# Fitting a nanobody to a bacterial SnoaL-like protein

A histidine sits on a helix of our target, a bacterial SnoaL-like domain-containing protein, just beyond two glutamates and an aspartate. Nearby lie a patch of alanines and phenylalanines and a loop carrying another aspartate. What should a nanobody bring to such a surface?

The target: MKKVLVALFGLVAFYHAHVAADDFDYDAFVKAYYQAQVATQQPDATKEDLEHYLSFLTEDVGNQHFPNAPDDSREPDGKALMRKGMTHYLGGHTEYKAELMSYEVGYNAVVIKHKFSASGKRADGSEFSYAKTALDVLELEAGKVSVIRRYSK

The starting nanobody: QVQLVESGGGLVQTGDSLRLSCAASGRTFSTYVMGWFRQAPGKERELVAAISWNGGYTYYADFAKGRFTISRDNAKNMLYLRMSSLKPEDTAVYYCAANEFGAAITKRESYDYWGQGTQVTVSS

In silico complex, binder last:
Amino acid sequence: MKKVLVALFGLVAFYHAHVAADDFDYDAFVKAYYQAQVATQQPDATKEDLEHYLSFLTEDVGNQHFPNAPDDSREPDGKALMRKGMTHYLGGHTEYKAELMSYEVGYNAVVIKHKFSASGKRADGSEFSYAKTALDVLELEAGKVSVIRRYSK
Amino acid sequence: QVQLVESGGGLVQTGDSLRLSCAASGRTFSTYVMGWFRQAPGKERELVAAISWNGGYTYYADFAKGRFTISRDNAKNMLYLRMSSLKPEDTAVYYCAANEFGAAITKRESYDYWGQGTQVTVSS
């Protein structure tokens, strides 16, 4: 009884999630997602690159950058707000380098450790540069990212 | 590394339809952005269409919109281009290409691997 109930319940629950997630290749997802994100940061990034990256996200995606933007709430216009913000900065780097260091996946979660460095010019002609190591924690829903949580130093 | 082989080209008449296929070999086909490019004599190689790793996003050049459809089958490692309402100006060598490390999907230089091409000739 207990073994059969656990197996049957697990199969039913796993079947529903598994039909959505069993055909889901986490390793391919991480590579595709990360490369799409990096493409949006390149000096020659285009709106098409941005739309490609945004296609990984739910319409109501939550987007947190801790600690300065700690709100991870999913709102109906979440992706639209990301599009607006990212469009504003599109092509603003003169150089962008990125490295995928490691990742962990499963249970509709993806954790990506990566580092990146960038340089560019502000509107007044002054130059900027930065280097960061970040941990991106992603929640998935039906193969799309529903919440992004970034922690960097 | 991936190897790409196109097929399905040929001689057709204006208004005809044609389906190109690209067979990919390699363990990582499902991670690539894939594209179809074309090159007419004396012209630069130009993007026709591109498709994301799982088919969830597609891009079409203006001349292809409404006439061409890109698709992929990751289980079979196949990329397709269905072309309809063909015109003489569609005459070109068509190339399958794979973009391994980026999603700069409209830039030829972002595509790392290329097939040998298949000729499409559209007569009036």
């Amino acid at each position: 009884m207990k073994k059969v109930l656990v197996a049957l319940f697990g199969l039913v629950a796993f079947y529903h999630a598994h039909v959505a997630a069993d055909d889901f290749d986490y390793d391919a997802f991480v590579k595709a997602y990360y490369q799409a994100q990096v493409a949006t940061q390149q000096p020659d990034a285009t709106k098409e690159d941005l739309e490609h990256y945004l296609s990984f996200l739910t319409e109501d995606v939550g987007n947190q950058h801790f600690p300065n933007a700690p709100d991870d709430s999913r709102e109906p216009d979440g992706k639209a707000l990301m599009r607006k913000g990212m469009t504003h900065y599109l092509g603003g780097h003169t150089e962008y380098k990125a490295e995928l260091m490691s990742y962990e996946v499963g249970y509709n979660a993806v954790v990506i450790k990566h580092k990146f460095s960038a340089s560019g010019k502000r509107a007044d002609g002054s130059e900027f540069s930065y280097a960061k190591t970040a941990l991106d924690v992603l929640e998935l829903e039906a193969g799309k990212v529903s919440v992004i949580r970034r922690y960097s130093k | 590394q991936v190897q790409l082989v196109e097929s399905g080209g040929g001689l057709v008449q204006t208004g005809d339809s044609l389906r190109l296929s690209c067979a990919a070999s390699g363990r990582t086909f499902s991670t690539y952005v894939m594209g179809w490019f074309r090159q007419a004599p004396g012209k630069e190689r130009e993007l026709v269409a591109a498709i994301s790793w799982n088919g969830g996003y597609t891009y079409y050049a203006d001349f292809a919109k409404g006439r061409f459809t890109i698709s992929r089958d990751n289980a079979k490692n196949m990329l397709y281009l269905r072309m309809s309402s063909l015109k003489p100006e569609d005459t070109a060598v068509y190339y399958c290409a794979a973009n391994e490390f980026g999603a700069a999907i409209t830039k030829r230089e972002s595509y790392d691997y290329w097939g040998q091409g298949t000729q499409v000739t559209v007569s009036s």

All structures and binding effects here come from computation, not measurement. Numbering runs sequentially along each chain, without an antibody scheme. Every replacement is in the binder, and each variant is made from the running best and compared with it.

## 1. Positions 53, 102 and 105

Is the binder weaker or stronger with W53->K, G102->H and I105->N? In CDR2, W53 lies against target F24, A28, F29, A32 and F56. In CDR3, G102 grazes target Q35, while I105 packs against H52 and hydrogen-bonds to D49 through its backbone.

Much weaker, by prediction, with no reliable pose. Burying a charged lysine in a hydrophobic patch is a likely cost, though the other replacements may contribute. We keep the starting design.

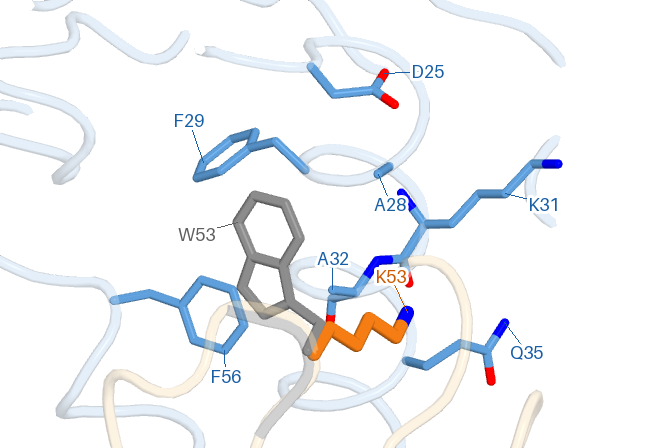
W53->K laid onto the earlier pose near target A28, F29, A32 and F56, with the old side chain gray, the new one orange and target residues blue. Only one of the repeated predictions is pictured each time, with dashes for its possible hydrogen bonds; the text follows the consensus of the predictions, so the two can differ.

## 2. Positions 31, 101 and 104

Do T31->P, F101->P and A104->G increase binding, decrease it or leave it unchanged? T31, in CDR1, rests on target A28. In CDR3, F101 brushes target Q35, and the A104 backbone bonds to D49.

Predicted binding is essentially unchanged. P31 reaches target K31 as well as A28. Target Q35 gains packing from P101 and hydrogen bonds from binder N99 and E100, but G104 loses the D49 bond. Gains and losses may cancel, and the starting design stays.

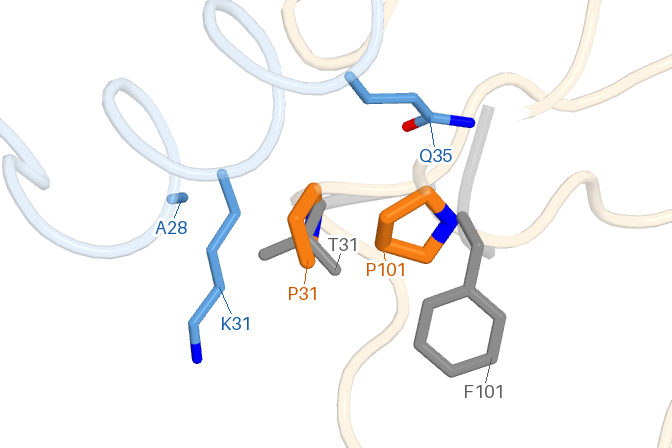
T31->P and F101->P beside target A28, K31 and Q35.

## 3. Positions 31, 101 and 102

Imagine a binder differing only by T31->S, F101->L and G102->S. How would its affinity compare? T31 contacts target A28, while F101 and G102 only skim Q35.

Its predicted affinity is higher. S31 keeps A28, L101 still skims Q35, and S102 lightly meets target Q35, A39 and H52, while binder I105 stops packing against H52. These contacts hardly explain the gain, although serine might steady a loop that glycine leaves flexible. All three replacements enter the running best.

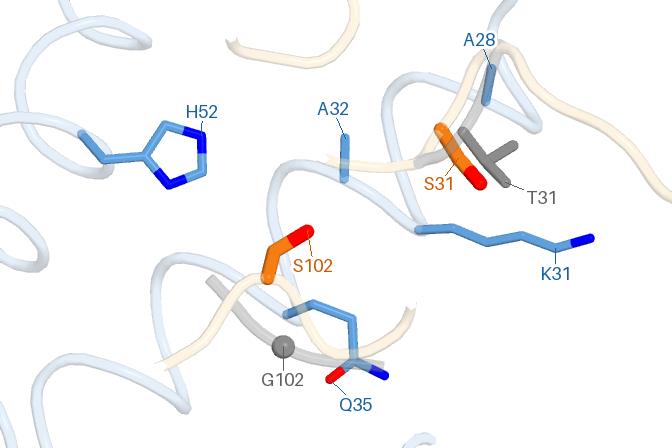
T31->S and G102->S near target A28, Q35 and H52.

## 4. Positions 59, 102 and 104

Is a variant with Y59->N, S102->R and A104->P worth pursuing? Y59, in CDR2, leans on target E48. S102 grazes target Q35, A39 and H52, and A104 makes its backbone bond to D49.

No, it is predicted to bind far worse. N59 scarcely reaches E48, and R102 finds no lasting partner. P104 lies against target D44 and T46 without bonding to D49. Binder L101 packs on Q35, and I105 trades E48 for H52. Proline has no backbone NH to donate, which may hurt alongside the loss of the tyrosine ring.

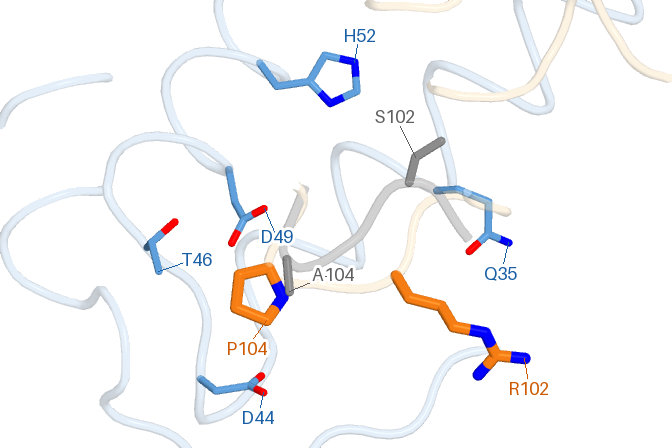
A104->P and S102->R among target Q35, D44, T46, D49 and H52.

## 5. Positions 57, 104 and 110

Weaker or stronger with Y57->F, A104->G and S110->R? Y57, in CDR2, covers target E51, H52 and S55. A104 bonds to target D49, and S110, in CDR3, has no steady partner.

Stronger, the model predicts. F57 covers the same residues without a hydroxyl, and here G104 keeps the D49 bond. R110 forms a salt bridge with target D44, which binder K107 holds by both side chain and backbone, and I105 regains H52. Extra positive charge beside an acidic loop is a plausible cause, though it is not tested alone. This becomes the running best.

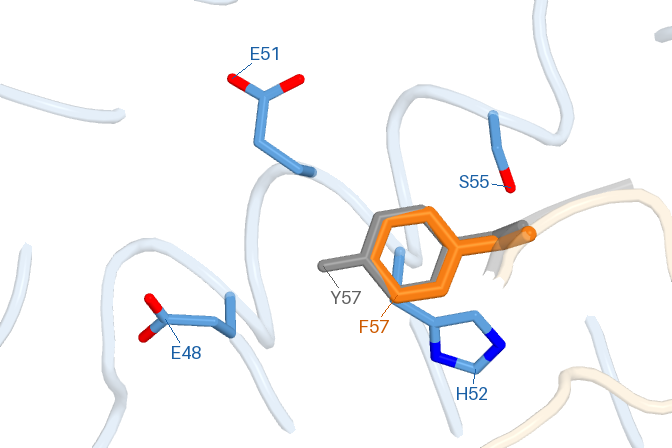
Y57->F beside target E48, E51, H52 and S55.

## 6. Positions 31, 59 and 110

Does binding rise, fall or hold with S31->T, Y59->G and R110->I? S31 sits on target A28, Y59 on E48, and R110 pairs with D44.

Predicted binding falls sharply, and no dependable pose emerges. Glycine has no side chain to lay against E48, and isoleucine no charge for D44. Those losses seem likelier causes than threonine, which the starting design accommodates.

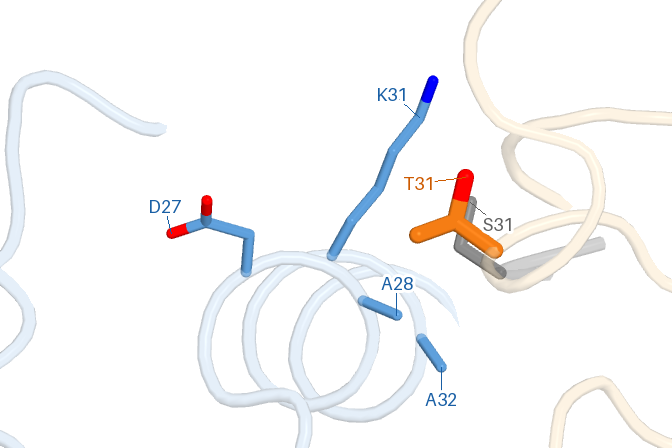
S31->T laid onto the earlier pose near target A28, K31 and A32.

## 7. Positions 31, 101 and 110

Suppose the running best carries S31->T, L101->P and R110->E. How would affinity compare? S31 touches target A28, L101 brushes Q35, and R110 bridges to D44.

Expected affinity is far lower, with no trustworthy pose. Both T31 and P101 appear in earlier modelled complexes, so suspicion falls on E110, whose negative charge would repel target D44.

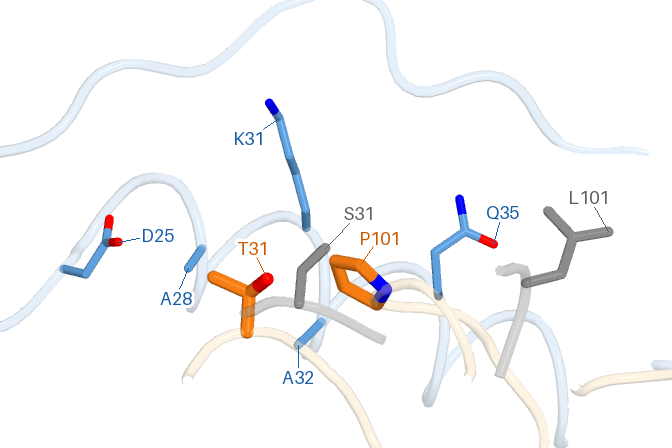
S31->T and L101->P near target A28, K31 and Q35.

## 8. Positions 30, 57 and 102

Should we pursue S30->E, F57->Y and S102->A for binding? S30, in CDR1, skims target D25 and A28. F57 covers target E51, H52 and S55, while S102 grazes Q35, A39, D49 and H52.

Not for binding, which is predicted to stay about the same. E30 skims only A28, Y57 and A102 keep their predecessors' contacts, and binder S31 adds target A32. Apparently either ring serves at 57, and the hydroxyl at 102 is dispensable. The running best stands.

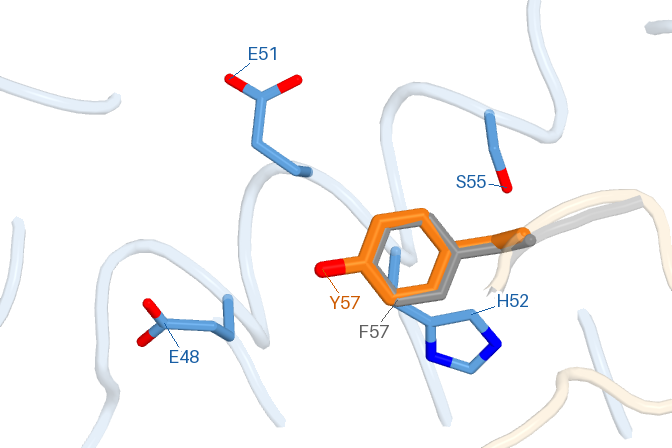
F57->Y against target E51, H52 and S55.

## 9. Positions 31, 32 and 110

Stronger or weaker with S31->D, Y32->I and R110->H? S31 meets target A28, its CDR1 neighbour Y32 has no consistent target contact, and R110 pairs with target D44.

Much weaker in the prediction, which yields no credible pose. Histidine is shorter than arginine and mostly neutral, so it probably cannot maintain the salt bridge. Aspartate may also sit poorly against nonpolar A28.

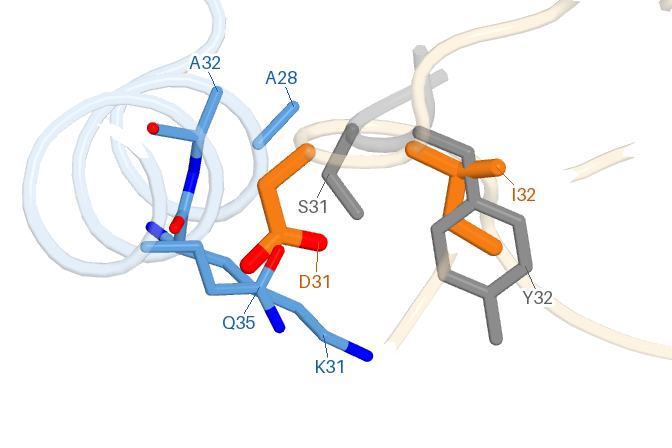
S31->D and Y32->I laid onto the earlier pose near target A28, K31, A32 and Q35.

## 10. Positions 53, 59 and 101

Would you class binding as increased, decreased or unchanged by W53->Y, Y59->N and L101->Y? W53 spans target F24, A28, F29, A32 and F56, Y59 rests on E48, and L101 brushes Q35.

Greatly decreased, by computation. Y53 keeps the rest of the patch but misses F24, N59 only grazes E48, and Y101 still brushes Q35. Binder S102 now packs against Q35, while S31 leaves A28. Smaller side chains at 53 and 59 probably bury too little surface.

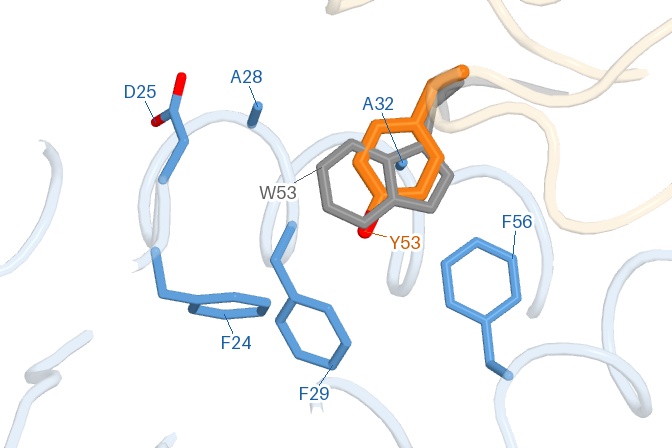
W53->Y among target F24, A28, F29, A32 and F56.

## 11. Positions 52, 57 and 59

Picture the running best with S52->N, F57->Y and Y59->R, all in CDR2. Where would its affinity fall? Binder S52 just reaches target H52, F57 covers E51, H52 and S55, and Y59 leans on E48.

Far below the running best, by prediction, and the pose is uncertain. Y57 is tolerated in variant 8, which points toward the other two replacements. Arginine looks a natural partner for E48, but the flat ring may matter more than charge, or asparagine may crowd H52.

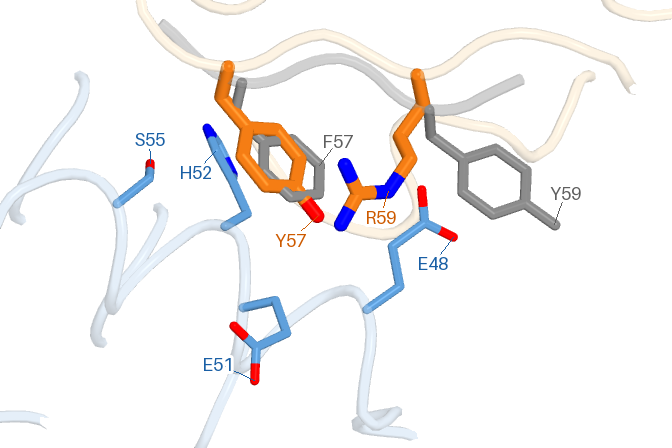
F57->Y and Y59->R near target E48, E51, H52 and S55.

## 12. Positions 32, 104 and 110

Is a variant with Y32->Q, G104->N and R110->A worth taking further? Binder Y32 has no steady target partner, G104 bonds to target D49, and R110 pairs with D44.

No, its modelled binding is far worse, without a convincing pose. Alanine cannot form the salt bridge, and asparagine may crowd the loop's approach to D49. Y32 might also support the binder's own loops.

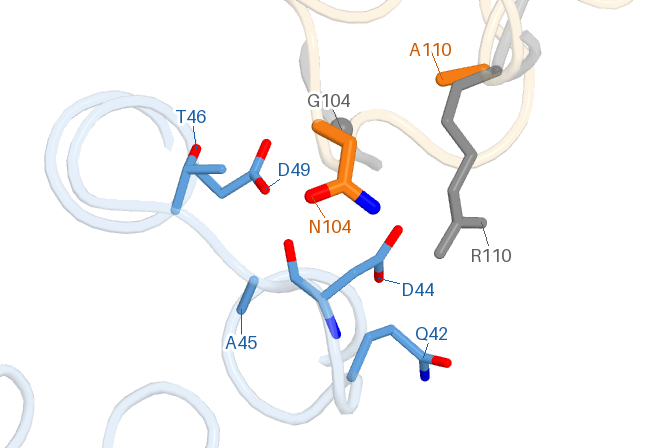
G104->N and R110->A laid onto the earlier pose near target D44, T46 and D49.

## 13. Positions 101, 102 and 110

Weaker or stronger with L101->P, S102->G and R110->E? L101 skims target Q35, S102 lightly meets Q35, A39, D49 and H52, and R110 bridges to D44.

Much weaker, we predict, and no pose can be trusted. Variant 2 holds its pose with both P101 and G102, so the charge reversal opposite D44 is again the leading suspect.

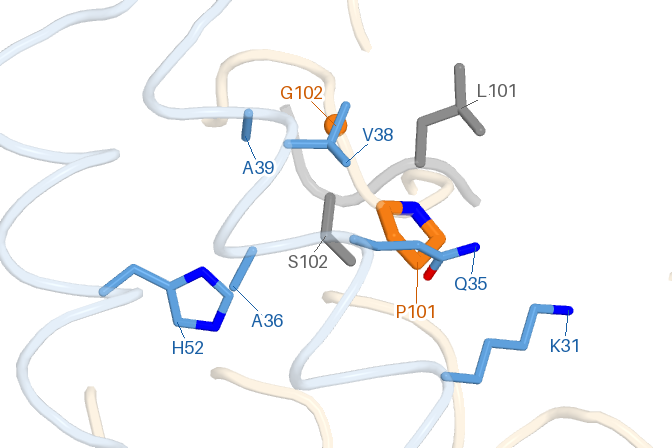
S102->G and L101->P laid onto the earlier pose near target Q35, A39 and H52.

## 14. Positions 53, 59 and 101

Do W53->M, Y59->N and L101->N raise binding, lower it or leave it alone? W53 occupies the target's hydrophobic patch, Y59 contacts E48, and L101 grazes Q35.

They lower predicted binding greatly, leaving no reliable pose. Methionine is hydrophobic but lacks tryptophan's broad, rigid face, so greasiness alone may not suffice. Losing Y59 at the same time prevents a clean attribution.

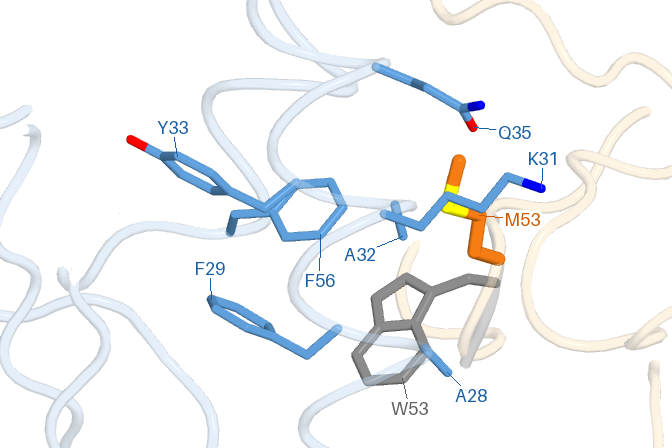
W53->M laid onto the earlier pose near target A28, F29, A32 and F56.

## 15. Positions 57, 101 and 102

Imagine changing only F57->Y, L101->F and S102->G. How would affinity compare? F57 covers target E51, H52 and S55, L101 brushes Q35, and S102 grazes Q35, A39, D49 and H52.

Predicted affinity is far lower. Y57 and F101 keep the same contacts, and G102 loses only the slight touch on Q35, so contacts do not explain the drop. Since Y57 is tolerated in variant 8, the likelier cause is undoing the 101 and 102 replacements from variant 3.

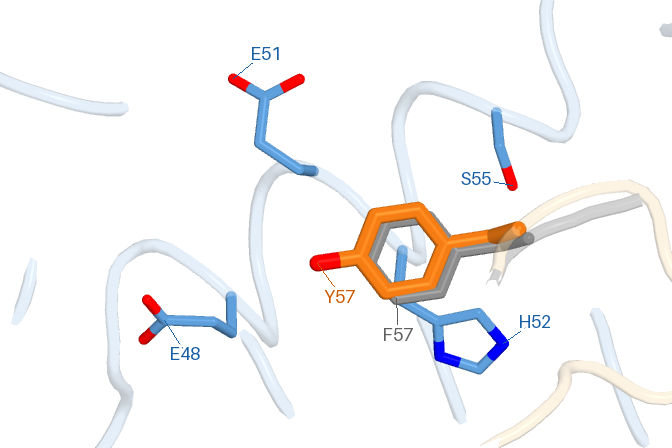
F57->Y alongside target E48, E51, H52 and S55.

## What does this target want?

The best design overall is variant 5, carrying T31->S, Y57->F, F101->L, G102->S, A104->G and S110->R. It is predicted to bind far better than the start, with a confidently modelled interface.

Its sequence: QVQLVESGGGLVQTGDSLRLSCAASGRTFSSYVMGWFRQAPGKERELVAAISWNGGFTYYADFAKGRFTISRDNAKNMLYLRMSSLKPEDTAVYYCAANELSAGITKRERYDYWGQGTQVTVSS

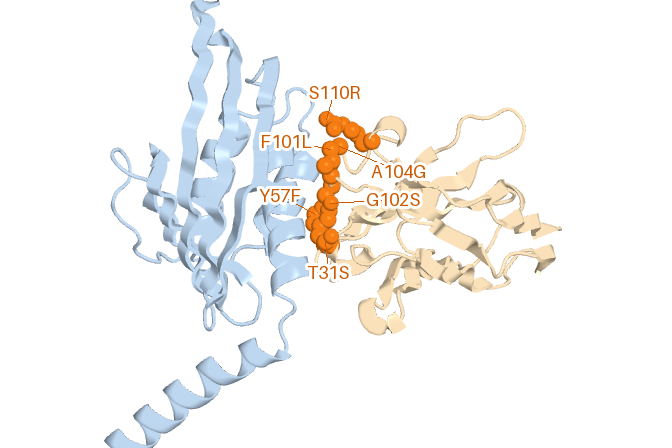
The final complex, with the target pale blue, the binder pale orange and side chains that differ from the start as orange spheres.

In CDR2, the predictions favor aromatic rings: tryptophan at 53 for the patch around target F29 and F56, phenylalanine or tyrosine at 57 over H52, and tyrosine at 59 against E48. In CDR1, they favor a small serine at 31 against target A28.

In CDR3, they favor leucine at 101, serine or alanine at 102, and a small residue at 104, where the backbone joins that of I105 in bonding to target D49. Binder I105 and T106 pack against target E48, A103 meets A39, and the E100 backbone bonds to Q35. Positive K107 and R110 both pair with target D44.

The predictions disfavor replacing W53 or Y59, removing or reversing the charge at 110, putting proline or asparagine at 104, and restoring F101 with G102. Because replacements always come in threes, each preference remains an inference.